# Mutational analysis of a minibinder against Rickettsia conorii RC0076

The target is the uncharacterized protein RC0076 from Rickettsia conorii.

Target sequence: ANNDIIANKKVVKVEVSNEHLKTLNEASTLLISCVDFRLIDETDKLMKQLGLEDNFDKVSLPGASLALINDKYTYWGKTIEDTIEILQELHNIKQIVFLDHRECGAYKILIGQEQLNTKEKETAAHAAILNKARDIIKEKFPQLKVYTFLMGLDGVVEQIYEIPS

Starting binder sequence: NFLKGNSVFLNLILRLYSEANKDPFEIMDAIFEADPNDPVYKEIEETFEKWDEVYEQGDEADEEELERLEERLVELFDELIEEYEEAQQ

Predicted starting complex, target first:
Amino acid sequence: ANNDIIANKKVVKVEVSNEHLKTLNEASTLLISCVDFRLIDETDKLMKQLGLEDNFDKVSLPGASLALINDKYTYWGKTIEDTIEILQELHNIKQIVFLDHRECGAYKILIGQEQLNTKEKETAAHAAILNKARDIIKEKFPQLKVYTFLMGLDGVVEQIYEIPS
Amino acid sequence: NFLKGNSVFLNLILRLYSEANKDPFEIMDAIFEADPNDPVYKEIEETFEKWDEVYEQGDEADEEELERLEERLVELFDELIEEYEEAQQ
């Protein structure tokens, strides 16, 4: 083969795995997850198990659901809300998945270590925040379904339900 | 409460519905909204309890019994989903 590269710069190209998908403009779900580097692969595996491979948009901010409701970094919550609005228009999303994770640094900073120092306390803290996030979405975007999960670093996933007050 | 928030139960749903190419959100919605006194819901609890007991036997677990219980669970899931969808009309 001739050396045509001299006329053009080399470009790194990532292999495209689903060309048909690239022509579509809908996704059913917005995933709201934490930025935590330890769970990137596990998050993708969960979405595949949920049947959502190639069918979700994503936002990752520290603490996932906590990013929506915390009162210190309030622009994170505004960012999530604005993103939901535009994705309803652009991609016709129908549901939100909040995925919190255990041993979350943002929870330690914003909620405090003492509220997280047993598995039971940690679960209760995540449940309280996830339920507040669900309530906000149902109030502001009542047409969207909301699902709330908590994932451990070992990959164990729990679906979080309302905890009686 | 035995089913809601149970990670083993959730994992079983995801595995069974992935294998059957079914939408797991349908059963998750139905379980979330179920009346705990619903006879179908109660039978799901009982069937999962049996499944869990057999599964916890590890290498000694009766594989045929697990398959039977899993088939029964899928039938019950479909029944609960149908009840839930009728209630939405």

All structures and effects on binding described here are computational predictions, and none has been measured.

## 1. Leu10 to Phe

Mutating binder Leu10, in helix 1, to Phe is expected to enhance affinity. Leucine lies against target Phe149, Val157, Glu158 and Gln159, and phenylalanine keeps these contacts except Glu158. The gain may reflect a better fit of the broad aromatic ring against this strand surface. The design becomes the template, the base for further mutations.

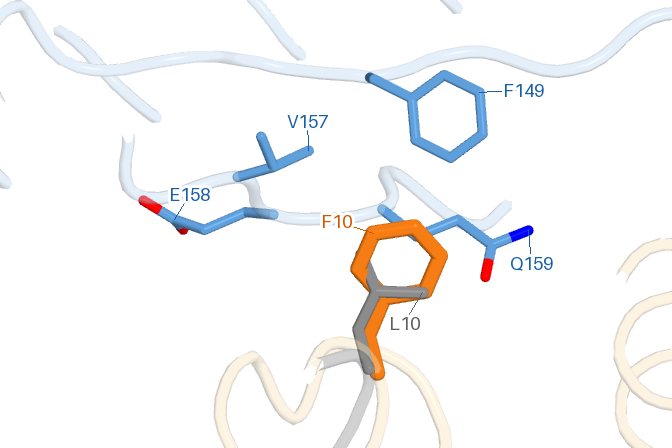
Leu10 to Phe, with the old side chain gray, the new one orange, and target Phe149, Val157, Glu158 and Gln159 blue. Dashes in these pictures mark polar contacts in a single prediction; the text counts only contacts that most of the models share.

## 2. Phe32 to Gln

Changing binder Phe32, in helix 2, to Gln is strongly disfavored by the calculation. The template's ring rests against target Tyr161, whereas the mutant cannot be placed reliably on the target. Without dependable new contacts, the cause remains unclear. The template is kept.

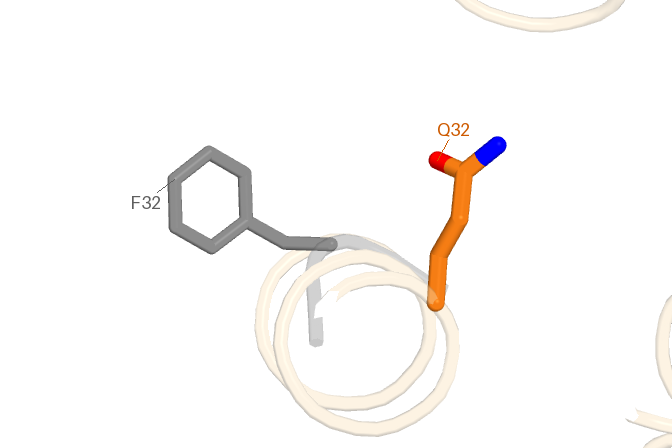
Phe32 to Gln, with the old binder overlaid on the new pose and no target residue near enough to draw.

## 3. Ser7 to Ala and Phe32 to Gln

Combining Ser7 to Ala with Phe32 to Gln is expected to give a much weaker binder. In the template these positions meet target Glu158 and Tyr161, respectively, but no credible complex emerges for the mutant. Gln32 alone already fares very poorly, and Ala7 does not rescue it. Neither mutation is adopted.

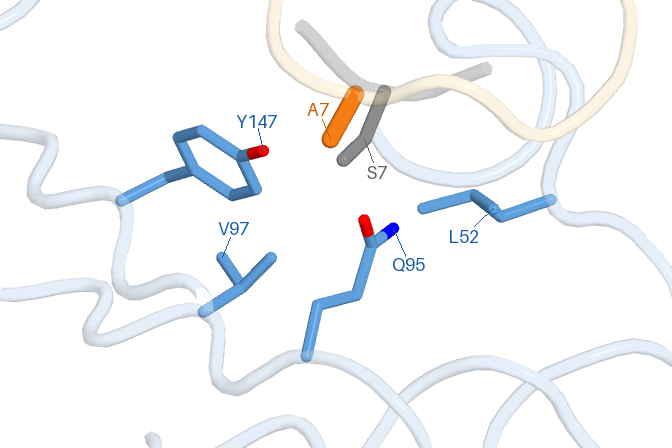
Ser7 to Ala, with the old binder overlaid on the new pose beside target Leu52, Gln95, Val97 and Tyr147.

## 4. Ser7 to Ala

On its own, binder Ser7 to Ala leaves predicted affinity about the same. The helix 1 serine sits against target Glu158, while alanine only grazes target Val156, Val157 and Glu158. The hydroxyl therefore seems to contribute little. The template retains serine.

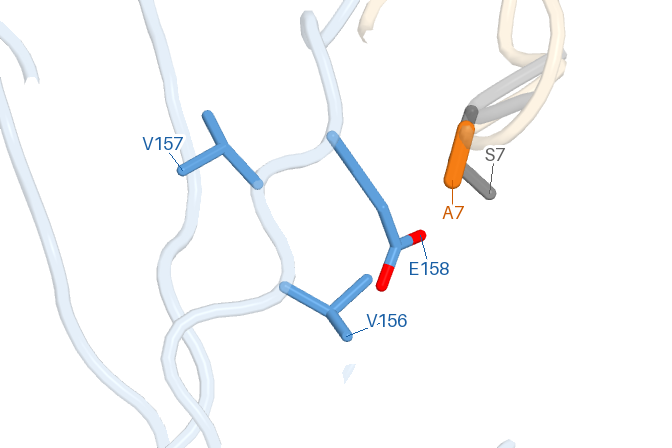
Ser7 to Ala, with target Val156, Val157 and Glu158.

## 5. Leu14 to Ile and Phe32 to Gln

Together, binder Leu14 to Ile and Phe32 to Gln are expected to reduce affinity sharply. In the template, Leu14 of helix 1 brushes target Leu46, Gln49 and Leu50, and binder Phe32 meets target Tyr161. The mutant's placement is uncertain, as with Gln32 alone, so the effect of isoleucine cannot be separated. The pair is dropped.

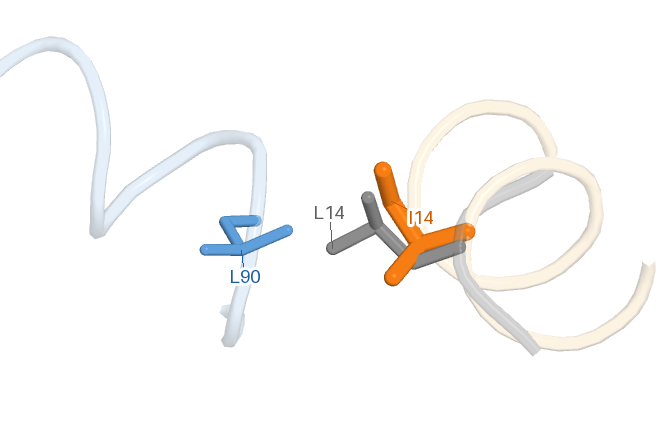
Leu14 to Ile, with the old binder superimposed on the new pose near target Leu90.

## 6. Met28 to Asn

The calculation strongly disfavors binder Met28 to Asn. Methionine extends from helix 2 to target Phe149 and Gln159, and the mutant has no well-defined binding mode. A short polar amide is probably a poor substitute for a flexible hydrophobic chain against an aromatic ring. Methionine stays.

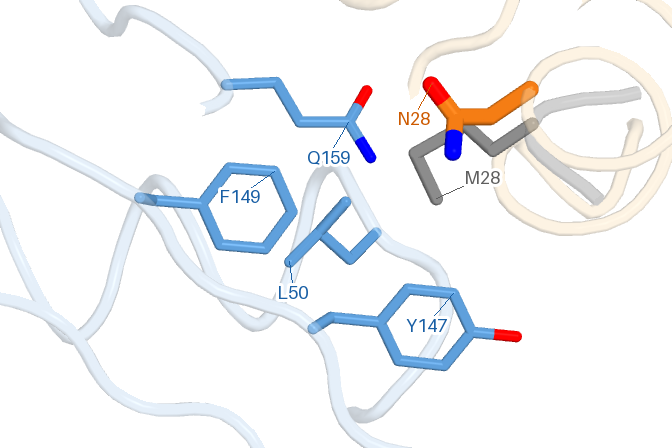
Met28 to Asn, with target Leu50, Tyr147, Phe149 and Gln159.

## 7. Phe32 to Pro

Binder Phe32 to Pro is roughly neutral in the calculation. Proline preserves the contact with target Tyr161, suggesting that an aromatic ring is unnecessary here. Binder Met28 meanwhile exchanges its contact with target Gln159 for target Leu50 and Tyr147. The template is unchanged.

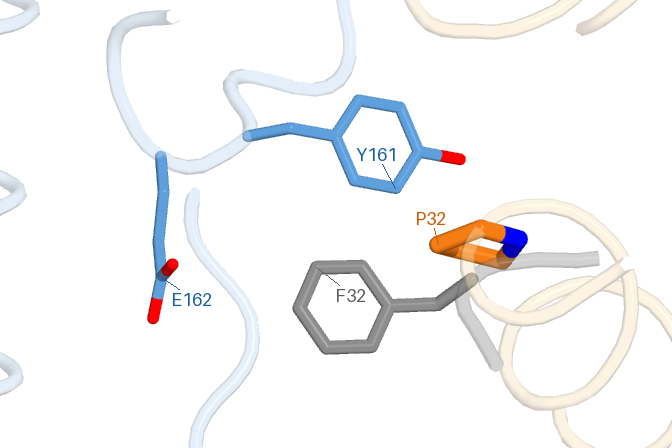
Phe32 to Pro, with target Tyr161 and Glu162.

## 8. Asn1 to Met and Asp29 to Phe

The design carrying Asn1 to Met and Asp29 to Phe is expected to be a far weaker binder. The binder's terminal Asn1 has no persistent target contact, but its helix 2 Asp29 forms a salt bridge with target Lys145 and both hydrogen-bonds to and lies against target Tyr147. The mutant cannot be positioned with confidence. Losing these polar interactions is the likelier cause, although neither mutation is tested alone. Both are discarded.

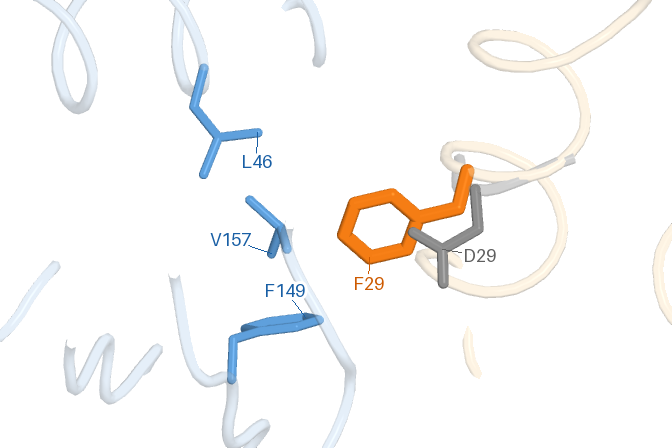
Asp29 to Phe, with the old binder overlaid on the new pose beside target Leu46, Phe149 and Val157.

## 9. Phe32 to Arg

Binder Phe32 to Arg is favored by the calculation. Both side chains lean on target Tyr161, so the contacts do not explain the gain. Arginine's aliphatic stem may supply the packing while its charged tip stays solvated. Arg32 joins Phe10 in the template.

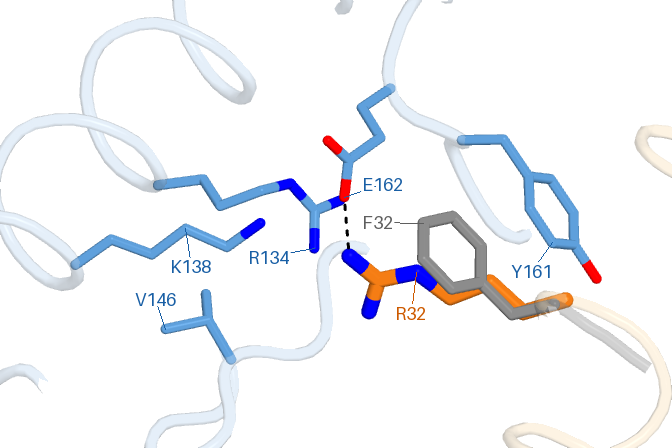
Phe32 to Arg, with target Arg134, Lys138, Val146, Tyr161 and Glu162.

## 10. Met28 to Ser

Mutating binder Met28 to Ser is expected to reduce affinity greatly. Packing against target Phe149 and Gln159 gives way to a hydrogen bond with that glutamine, and binder Phe25 now reaches target Phe149. These additions apparently cannot replace methionine's nonpolar bulk, consistent with the asparagine result. The template stands.

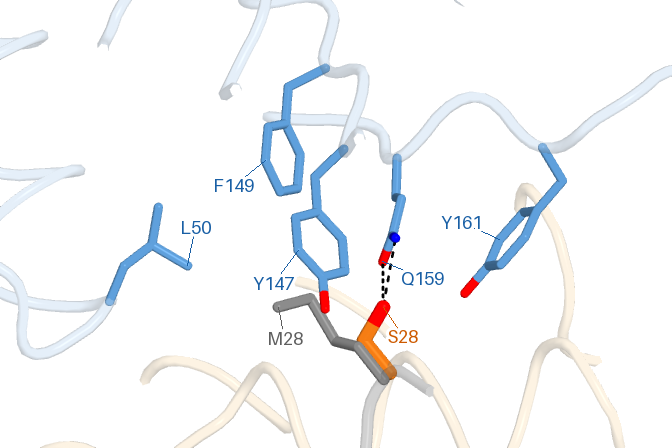
Met28 to Ser, with target Leu50, Tyr147, Phe149, Gln159 and Tyr161.

## 11. Pro24 to Asp

With Pro24 changed to Asp, the design is expected to be a much weaker binder. The helix 2 proline nestles against target Leu50, while the mutant lacks a reliable pose. A charge beside this leucine is probably costly, and proline's rigidity may also matter. Proline is retained.

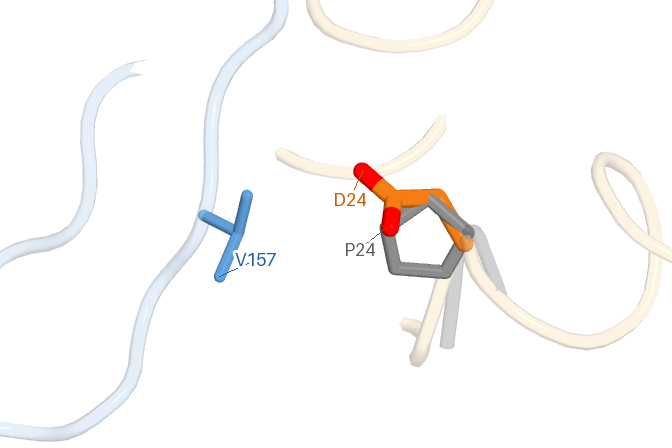
Pro24 to Asp, with the old binder superimposed on the new pose near target Val157.

## 12. Phe25 to Tyr

Binder Phe25 to Tyr, also in helix 2, is heavily disfavored by the calculation. Phenylalanine fits against target Leu50, Leu52 and Tyr147, but the tyrosine variant yields no trustworthy complex. This largely hydrophobic site may lack room or a suitable partner for the added hydroxyl. The mutation is not kept.

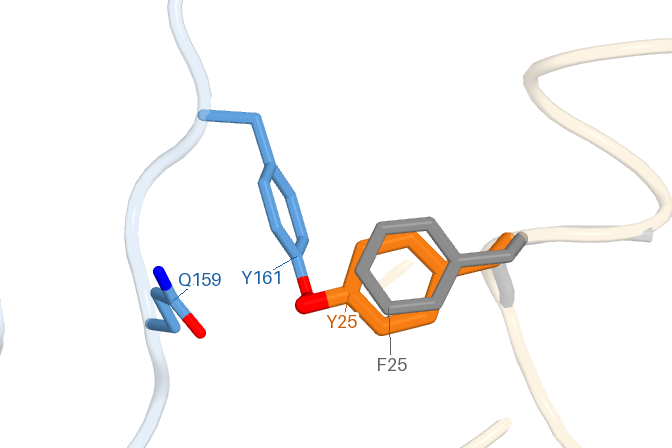
Phe25 to Tyr, with the old binder overlaid on the new pose beside target Gln159 and Tyr161.

## 13. Phe25 to Gln

Changing binder Phe25 to Gln is expected to reduce affinity severely. The ring that meets target Leu50, Leu52 and Tyr147 is removed, and the binder's position becomes uncertain. Together with the tyrosine result, this suggests that the site tolerates polar groups poorly. The template keeps phenylalanine.

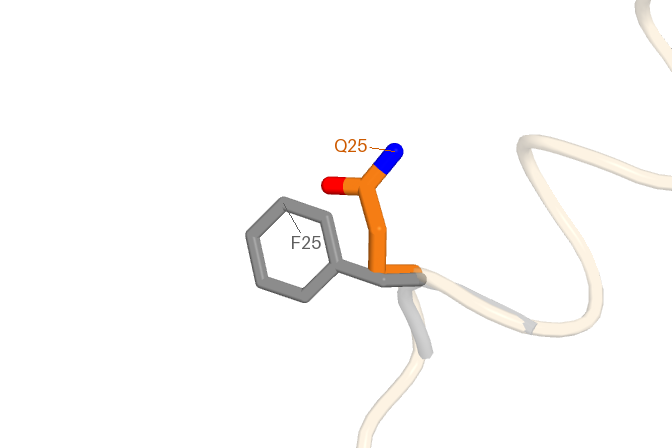
Phe25 to Gln, with the old binder overlaid on the new pose and no target residue within drawing range.

## 14. Ile31 to Leu

Binder Ile31 to Leu is expected to leave affinity essentially unchanged. Either isomer makes only glancing contact from helix 2 to target Tyr161. Binder Arg32 gains a hydrogen bond to the backbone of target Val146 and contact with target Tyr147, without a net predicted benefit. Isoleucine remains.

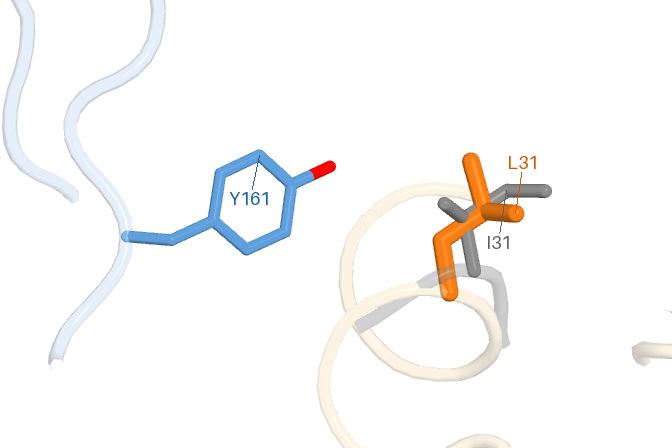
Ile31 to Leu, with target Tyr161.

## 15. Phe10 to Leu

Returning binder Phe10 to Leu is disfavored by the calculation. Leucine keeps target Phe149, Val157 and Gln159 and recovers Glu158, while binder Phe25 gains target Phe149. As in design 1, the ring's fit seems to matter more than a wider spread of contacts. Phe10 stays in the template.

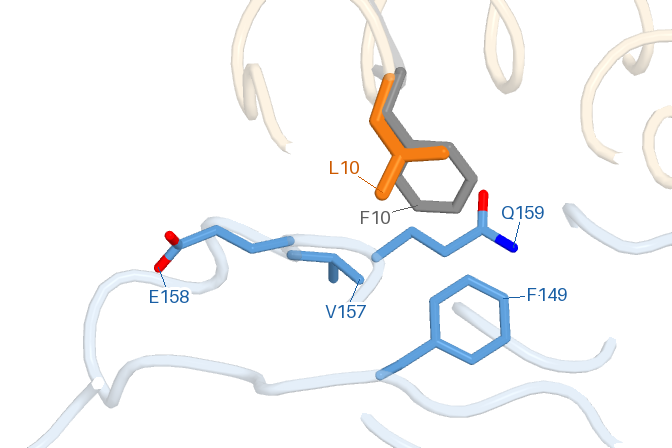
Phe10 to Leu, with target Phe149, Val157, Glu158 and Gln159.

## 16. Arg32 to Gln and Glu33 to Asp

Pairing Arg32 to Gln with Glu33 to Asp in helix 2 is expected to give a stronger binder. Glutamine retains arginine's contact with target Tyr161, adds contact with target Glu162 and hydrogen-bonds to the latter's backbone. Binder Ile31 also settles against target Tyr161. Neither acid at binder position 33 engages the target steadily.

This design differs from the strongly disfavored design 2 only by Asp33, so the outcome with glutamine depends on its neighbor. The contacts do not show why, although an effect on local helix geometry is possible. Both mutations are carried forward.

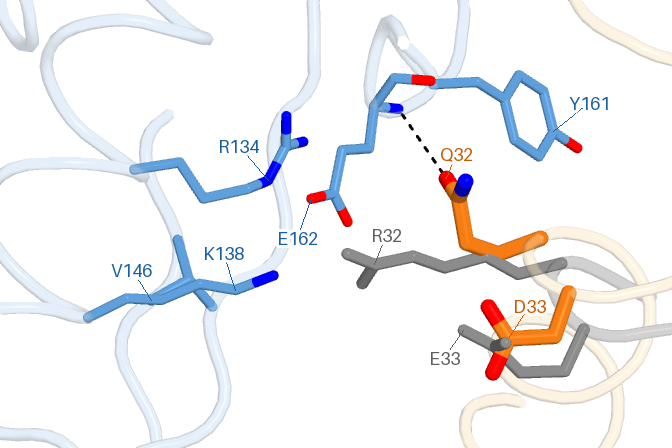
Arg32 to Gln and Glu33 to Asp, with target Arg134, Lys138, Val146, Tyr161 and Glu162.

## Resulting design and target preferences

Design 16 is the best overall, with the sequence: NFLKGNSVFFNLILRLYSEANKDPFEIMDAIQDADPNDPVYKEIEETFEKWDEVYEQGDEADEEELERLEERLVELFDELIEEYEEAQQ

Relative to the start, it carries Leu10 to Phe, Phe32 to Gln and Glu33 to Asp. It is expected to be a much stronger binder, although confidence in its modelled interface is moderate.

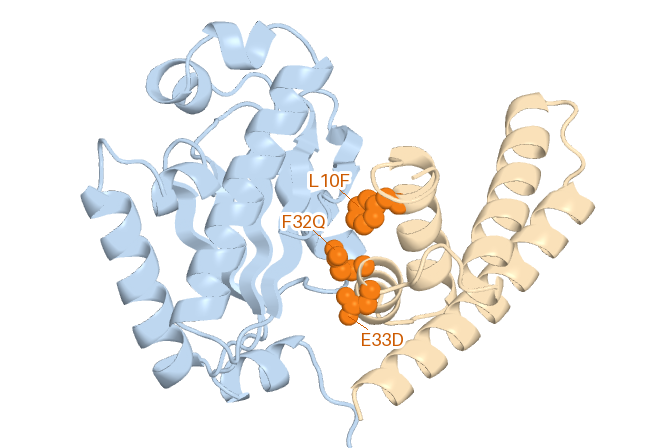
The final complex, with the target pale blue, the binder pale orange and side chains that differ from the start as orange spheres.

The predictions favor a hydrophobic center built from binder Phe10 and Met28 against target Phe149 and Gln159, binder Pro24 against target Leu50, and binder Phe25 against target Leu50, Leu52 and Tyr147. They also support keeping binder Asp29 opposite target Lys145 and Tyr147, though that evidence comes from a double mutation. Beside target Tyr161, binder position 32 accepts Phe or Pro, does better with Arg, and does best with Gln accompanied by Asp33. Binder positions 7 and 31 tolerate the conservative changes tried.

Within the binder, the predictions argue against small polar residues at position 28, Asp at 24, Tyr or Gln at 25, Leu in place of the ring at 10, and Gln32 alongside Glu33.